The target is the antitoxin component of a putative toxin-antitoxin system from Selenomonas, or possibly one domain of it.

Target sequence: MIVSEKDAQILQIIVKHCDEIIEISRLFGKSKKEFIENYAYHSSCSMLIQTIGEVVKKISSDFLEKVPGIPWKDIKKMRNLFAHDYDHSLDFEIVWDTIEQNIPILREVCAHILKENNYEIIRVKSLKFPK

Starting minibinder, 64 residues: MTEKVETLFGFVKYLKGVSIKQMPHGVELLRELISSFADEMTPEEVAELKREADALQRRVDAAQ

Computed backbone of the complex, before any changes:
């Protein structure tokens, strides 16, 4: 699949943030209970998911038609949850399901396309959180 | 089951819900990912994922 340079740069951002979410999950033990109960865990992941939702809006429609295996609707839906700032009651069950189900698919699809088009994957450094 | 296996079965689940217009592109991509991760899966897992891809392709063929 041929990808424009602009879309490739957006995919690189998406993969980077997916990898950051995955690394954060590793640090906190990949536990739904810890995710719901730990402010640092769910706040950092939610911010990254919101960022992913914002950059997905910038991807060309031509590319989105050719890559139906990315859960674009679910990702855009997550952005809408954050867009209603006056309701600060996030349903962290929904955010957790997104991390478990959608983020790995999104990461692998985007990374595969980047590799096919000879674009580099941006390396995520090991994340450290204050104890 | 490895994280790659879980991801690919999750992708199959997702593809079952996409439009028939988008499904051929999704099946092609699923097959590429199965091939890319085959050495991280058991032969039985690879075979099951290939069967799922074939079933999705049959839905595409039947709609045309």
């Amino acid at each position: 699949m041929i990808v424009s340079e602009k879309d490739a740069q957006i995919l690189q951002i998406i993969v980077k943030h997916c990898d950051e979410i995955i690394e954060i999950s590793r640090l906190f033990g990949k536990s739904k209970k810890e995710f719901i109960e730990n402010y640092a865990y769910h706040s950092s992941c939610s911010m990254l998911i919101q960022t992913i939702g914002e950059v997905v809006k910038k991807i060309s429609s031509d590319f989105l038609e050719k890559v139906p295996g990315i859960p674009w609707k679910d990702i855009k839906k997550m952005r809408n949850l954050f867009a209603h700032d006056y309701d600060h009651s996030l349903d962290f069950e929904i955010v957790w399901d997104t991390i478990e189900q959608n983020i790995p698919i999104l990461r692998e699809v985007c990374a595969h396309i980047l590799k096919e088009n000879n674009y580099e994957i941006i390396r995520v450094k090991s994340l450290k959180f204050p104890k | 089951m490895t994280e790659k296996v879980e991801t690919l079965f999750g992708f199959v689940k997702y593809l079952k819900g996409v439009s028939i217009k988008q499904m051929p592109h999704g099946v092609e991509l699923l097959r590429e990912l199965i091939s890319s991760f085959a050495d991280e899966m058991t032969p039985e897992e690879v075979a099951e994922l290939k069967r799922e891809a074939d079933a999705l392709q049959r839905r595409v063929d039947a709609a045309q």

The site comprises the target's helical residues Leu64 to Lys66, the following loop from Val67 to Gly69, a helical surface from Glu100 to Glu116, and Lys30 in another loop. All structures and binding effects described here are computed predictions, not measurements.

Problem 1. Is the binder mutation Phe11Tyr predicted to enhance binding over the starting design?

Solution. Yes, predicted binding improves greatly, and Tyr11 is kept. The starting design cannot be placed reliably on the target, whereas Tyr11, in the binder's first helix, rests against target Gly69, Ile105 and Val109. Its hydroxyl may suit the loop backbone while its ring covers hydrophobic side chains.

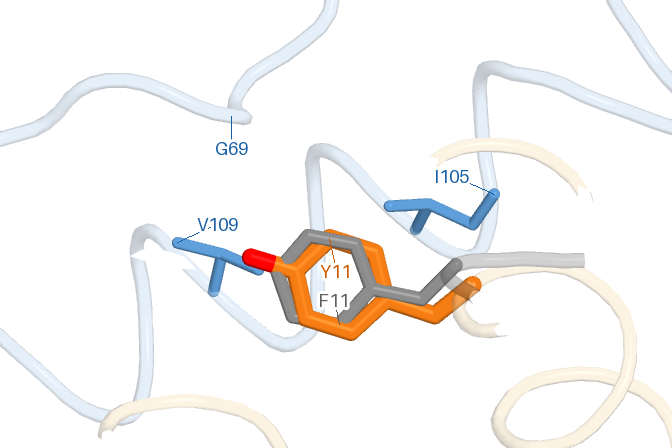
Phe11Tyr, with the old side chain gray, the new one orange, and target Gly69, Ile105 and Val109 blue. Throughout, dashed lines are the polar contacts of just the one model drawn; the description keeps to bonds found in a majority of the models.

Problem 2. Is Gly10Lys predicted to strengthen or weaken binding?

Solution. It is predicted to strengthen binding greatly and is carried forward. Gly10, in the first helix, only grazes target Ile105. Lysine lies against target Gln101 and Ile105 and hydrogen-bonds to the Glu100 backbone. In this design, those gains may outweigh the loss of binder Lys4's salt bridge to target Glu108.

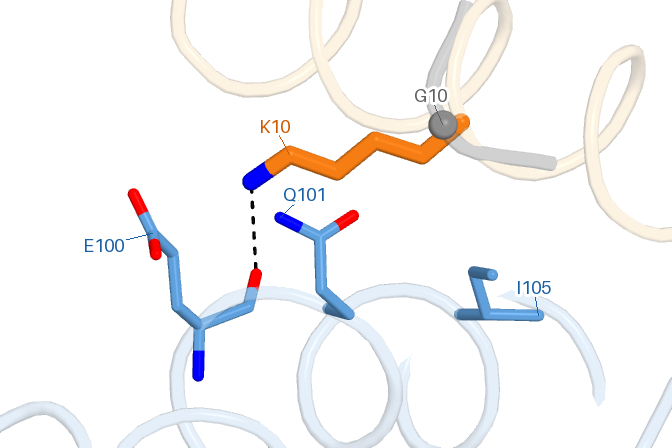
Gly10Lys with target Glu100, Gln101 and Ile105.

Problem 3. Imagine a candidate differing from the best design so far only by His25Pro. How would its predicted affinity compare?

Solution. Predicted affinity is lower, so His25 stays. This second-helix histidine touches target Lys66 and Pro68, while proline retains only Pro68. Proline also lacks a backbone amide hydrogen and may disturb the helix.

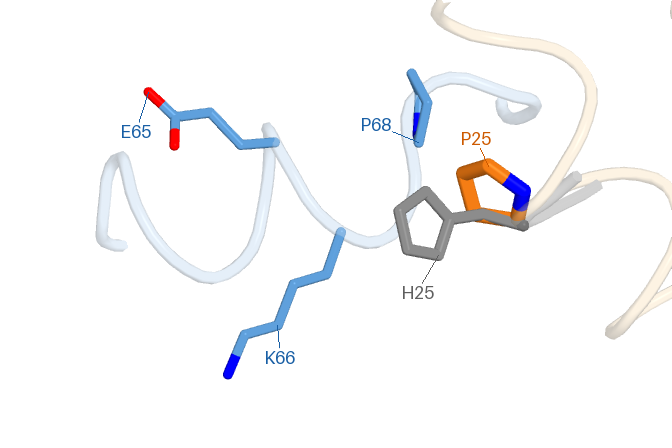
His25Pro with target Glu65, Lys66 and Pro68.

Problem 4. Does Lys10His enhance predicted binding?

Solution. No, it sharply reduces predicted binding, and Lys10 stays. Histidine loses the hydrogen bond and merely brushes target Glu100, Gln101 and Ile105, perhaps because it lacks lysine's reach. Binder Lys4 regains its salt bridge to target Glu108, apparently without compensating.

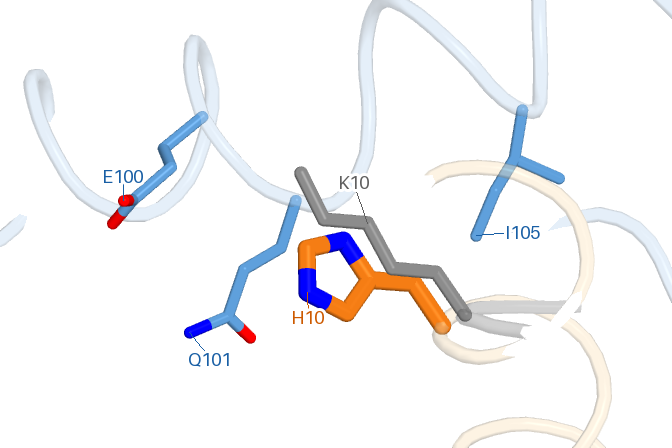
Lys10His with target Glu100, Gln101 and Ile105.

Problem 5. Is Gln22Ile expected to strengthen or weaken binding?

Solution. It is expected to weaken binding greatly and is dropped. Both residues contact target Pro68 from the second helix, so the contacts do not explain the loss. A branched, nonpolar side chain may suit this position less well than a flexible, polar one.

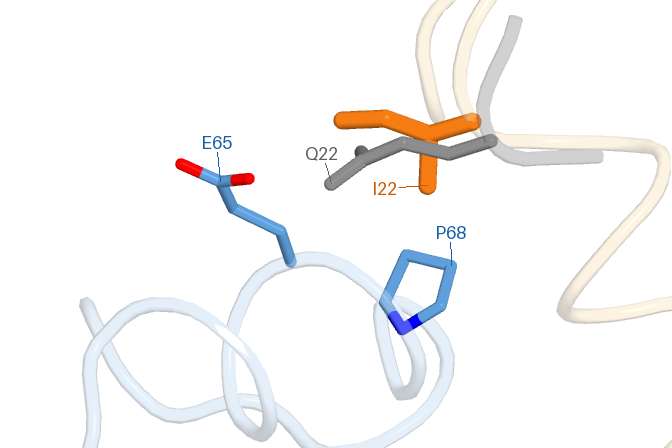
Gln22Ile with target Glu65 and Pro68.

Problem 6. Suppose the mutation is Gln22Phe instead. How would modelled affinity compare with the best design so far?

Solution. Modelled affinity is far lower, so glutamine remains. Phenylalanine still meets target Pro68, while binder Lys4 gains a salt bridge to target Glu108 but approaches the positively charged Arg107. These mixed changes offer no clear cause.

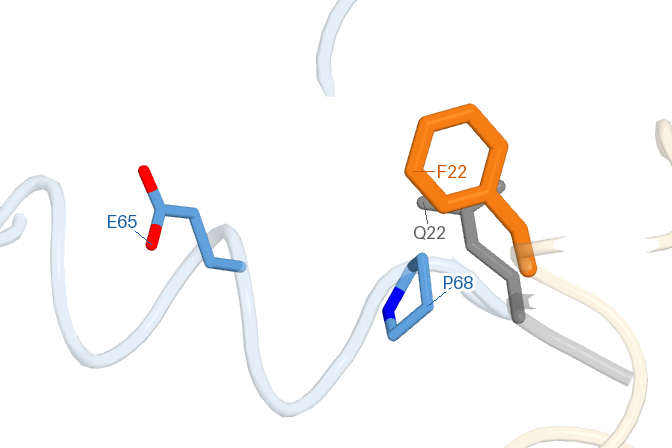
Gln22Phe with target Glu65 and Pro68.

Problem 7. Does Ser36Val enhance computed binding?

Solution. No, computed binding falls steeply, and Ser36 stays. Serine, in the second helix, only skims target Lys115, yet with valine the binder has no reliable placement. So faint a contact cannot explain this, though valine's branching may fit the helix poorly.

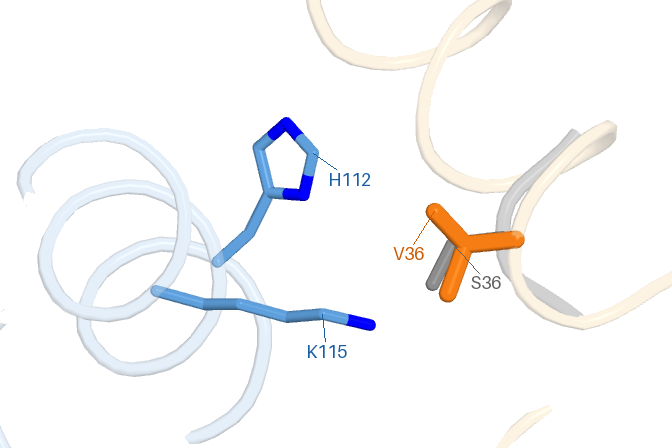
Ser36Val laid onto the earlier design's pose, with target His112 and Lys115.

Problem 8. Is Gln22Trp predicted to strengthen or weaken binding?

Solution. It is predicted to weaken binding greatly and is set aside. Tryptophan keeps the contact with target Pro68, but binder Lys10 loses its packing with target Gln101, as does binder Tyr11 with target Gly69. The bulky ring may shift how the first helix sits.

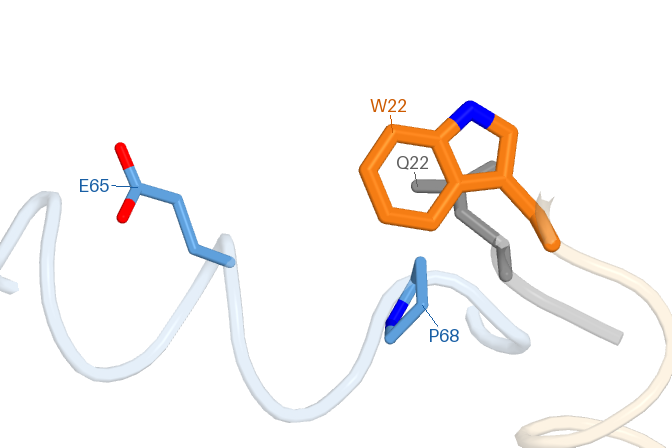
Gln22Trp with target Glu65 and Pro68.

Problem 9. Picture the best design so far with Tyr14Asn alone added. How would its predicted affinity compare?

Solution. Predicted affinity is higher, and Asn14 is kept. Tyrosine, in the first helix, lies against target Gly69 and Pro71. Asparagine gives up Pro71 but keeps Gly69 and hydrogen-bonds to its backbone. Binder Leu15 and Val18 now reach target Pro68, and binder Gln22 bonds to the target's Glu65 backbone, although binder Lys10 leaves target Gln101. The smaller residue plausibly lets the binder settle closer to the loop.

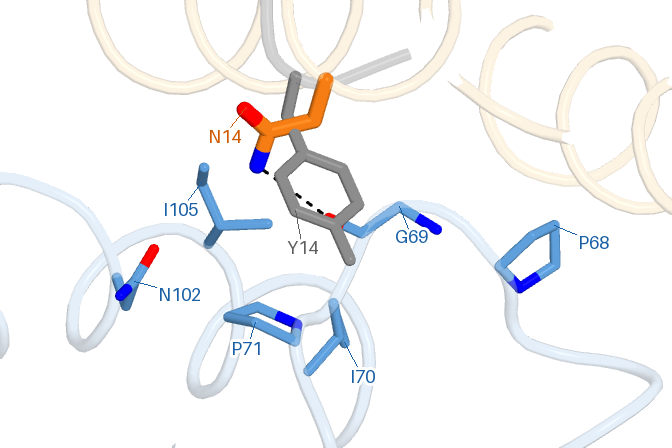
Tyr14Asn with target Pro68, Gly69, Ile70, Pro71, Asn102 and Ile105.

Problem 10. With Asn14 in place, does Lys10Gly enhance predicted binding?

Solution. No, predicted binding is essentially unaltered, and Lys10 stays. Glycine loses the bond to target Glu100 and scarcely reaches Ile105, while binder Lys4 forms a salt bridge with target Glu108, near Arg107. Lysine's earlier advantage thus seems to depend on context, perhaps mattering less once the loop is better held.

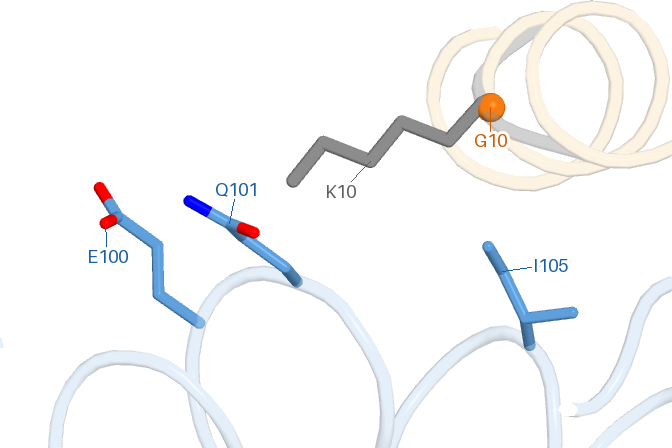
Lys10Gly with target Glu100, Gln101 and Ile105.

Problem 11. Is Ser36Asp predicted to strengthen or weaken binding?

Solution. Neither; predicted binding stays about the same, and serine remains. Aspartate turns a glancing contact with target His112 into a hydrogen bond, and binder Leu33 gains contact with target Glu108. Another small polar residue appears acceptable here, but the added contacts bring no clear benefit.

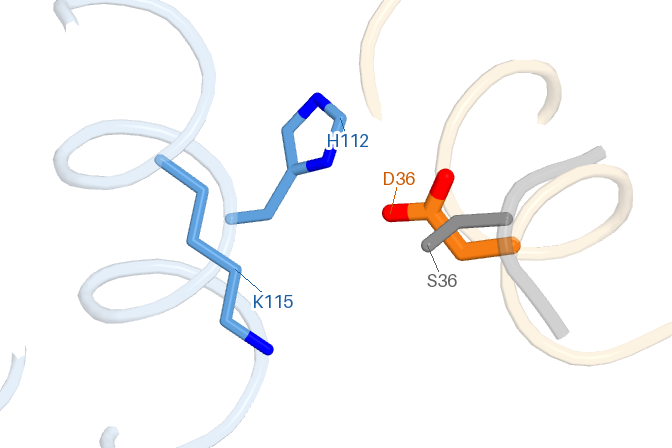
Ser36Asp with target His112 and Lys115.

Problem 12. Consider a candidate differing from the best design so far only by Thr7Ile. How would its computed affinity compare?

Solution. Computed affinity is comparable, so Thr7 stays. Both residues meet target Pro104 and Ile105 from the first helix, and isoleucine adds Glu108. Binder Lys4 gains a salt bridge to target Glu108, and binder Lys10 a hydrogen bond to target Gln101. Threonine may already cover this nonpolar patch adequately.

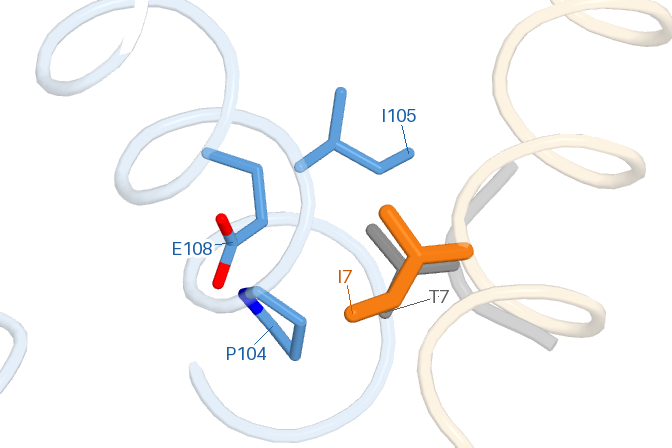
Thr7Ile with target Pro104, Ile105 and Glu108.

Problem 13. Does Leu33Tyr enhance modelled binding?

Solution. No, it reduces modelled binding and is dropped. Tyrosine keeps this second-helix leucine's contact with target His112 and adds packing and a hydrogen bond to Glu108. However, binder Glu32 loses its hold on target His112, and binder Phe37 leaves target Glu108. The larger ring may displace its neighbours, a cost apparently not repaid by new contacts from binder Lys4 and Leu29 to target Glu108 and Met1, respectively.

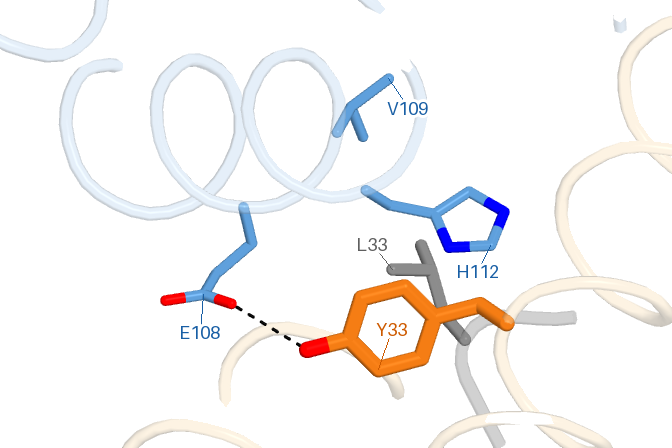
Leu33Tyr with target Glu108, Val109 and His112.

Problem 14. Is Glu32Tyr expected to strengthen or weaken binding?

Solution. It is expected to weaken binding, so Glu32 remains in the second helix. Tyrosine still rests on target His112 but loses glutamate's hydrogen bond to it. That bond may be worth more than removing the like-charge approach to target Glu116 and gaining a salt bridge between binder Lys4 and target Glu108.

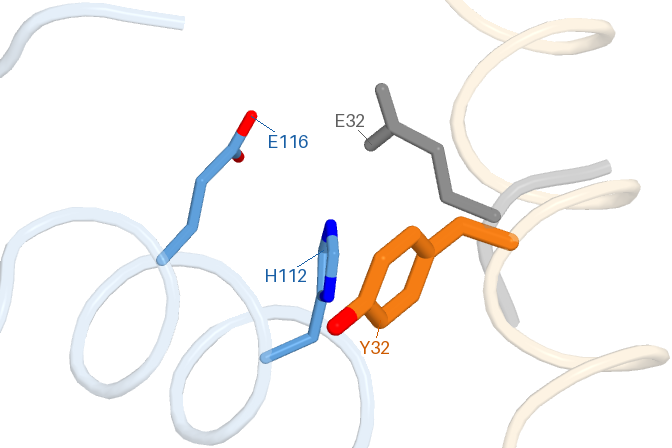
Glu32Tyr with target His112 and Glu116.

Problem 15. Imagine Glu3Ala as the only change to the best design so far. How would predicted affinity compare?

Solution. Predicted affinity is roughly unchanged, and Glu3 stays. Alanine removes this first-helix residue's salt bridge to target Lys30 and makes no lasting contact of its own. The bridge may contribute little, as is common where water competes for charges.

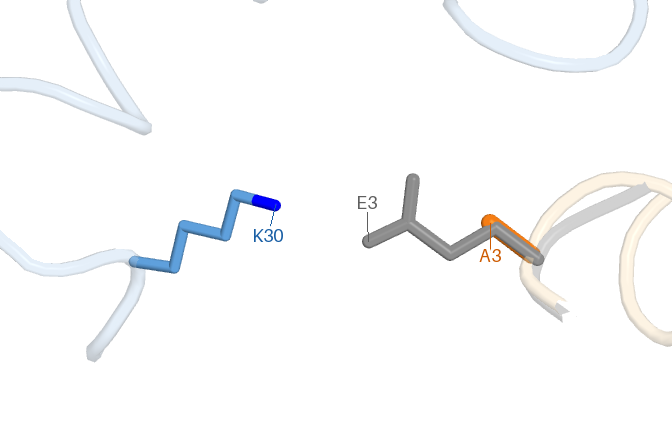
Glu3Ala with target Lys30.

Problem 16. Is Gln22Lys predicted to strengthen or weaken binding?

Solution. Neither; predicted binding holds about level, and Gln22 stays. Lysine keeps the contact with target Pro68 but loses the bond to the Glu65 backbone. A flexible, polar side chain may therefore matter more than that bond, although the isoleucine, phenylalanine and tryptophan candidates lack Asn14, which limits the comparison.

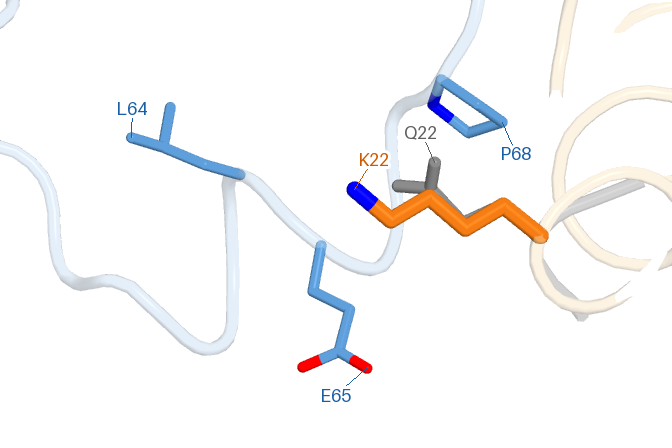
Gln22Lys with target Leu64, Glu65 and Pro68.

The best design overall carries Phe11Tyr, Gly10Lys and Tyr14Asn. It is predicted to bind far better than the start, with a confidently modelled interface.

Final sequence: MTEKVETLFKYVKNLKGVSIKQMPHGVELLRELISSFADEMTPEEVAELKREADALQRRVDAAQ

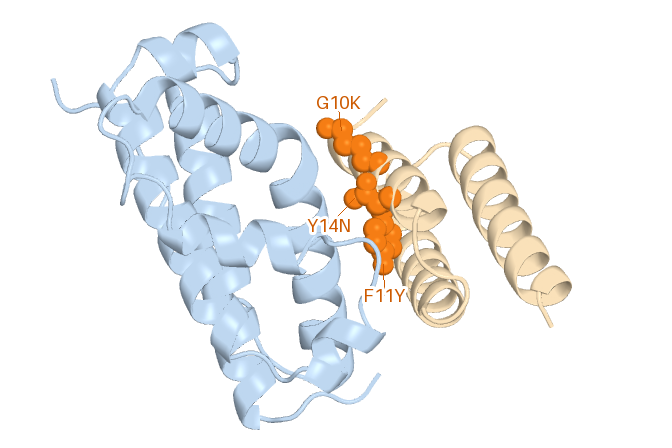
The final complex, with the target pale blue, the binder pale orange, and side chains that differ from the start as orange spheres.

The predictions favor a binder that holds both the target's Pro68 and Gly69 loop and the adjacent helical surface. On the binder's first helix, that means tyrosine at position 11, covering target Ile105 and Val109 while bonding to the Pro68 backbone, and a compact, polar asparagine at 14, bonding to the Gly69 backbone. Binder Leu15 and Val18 add nonpolar contact with the loop. Lysine is favored at 10, though glycine does about as well alongside Asn14. Position 7 accepts threonine or isoleucine, and the charge at 3 appears dispensable.

On the second helix, the predictions favor flexible, polar glutamine or lysine at 22, histidine at 25, glutamate at 32 and leucine at 33 against target His112, and a small polar residue at 36. They argue against histidine at 10, branched nonpolar or aromatic residues at 22, proline at 25, tyrosine at 32 or 33, and valine at 36.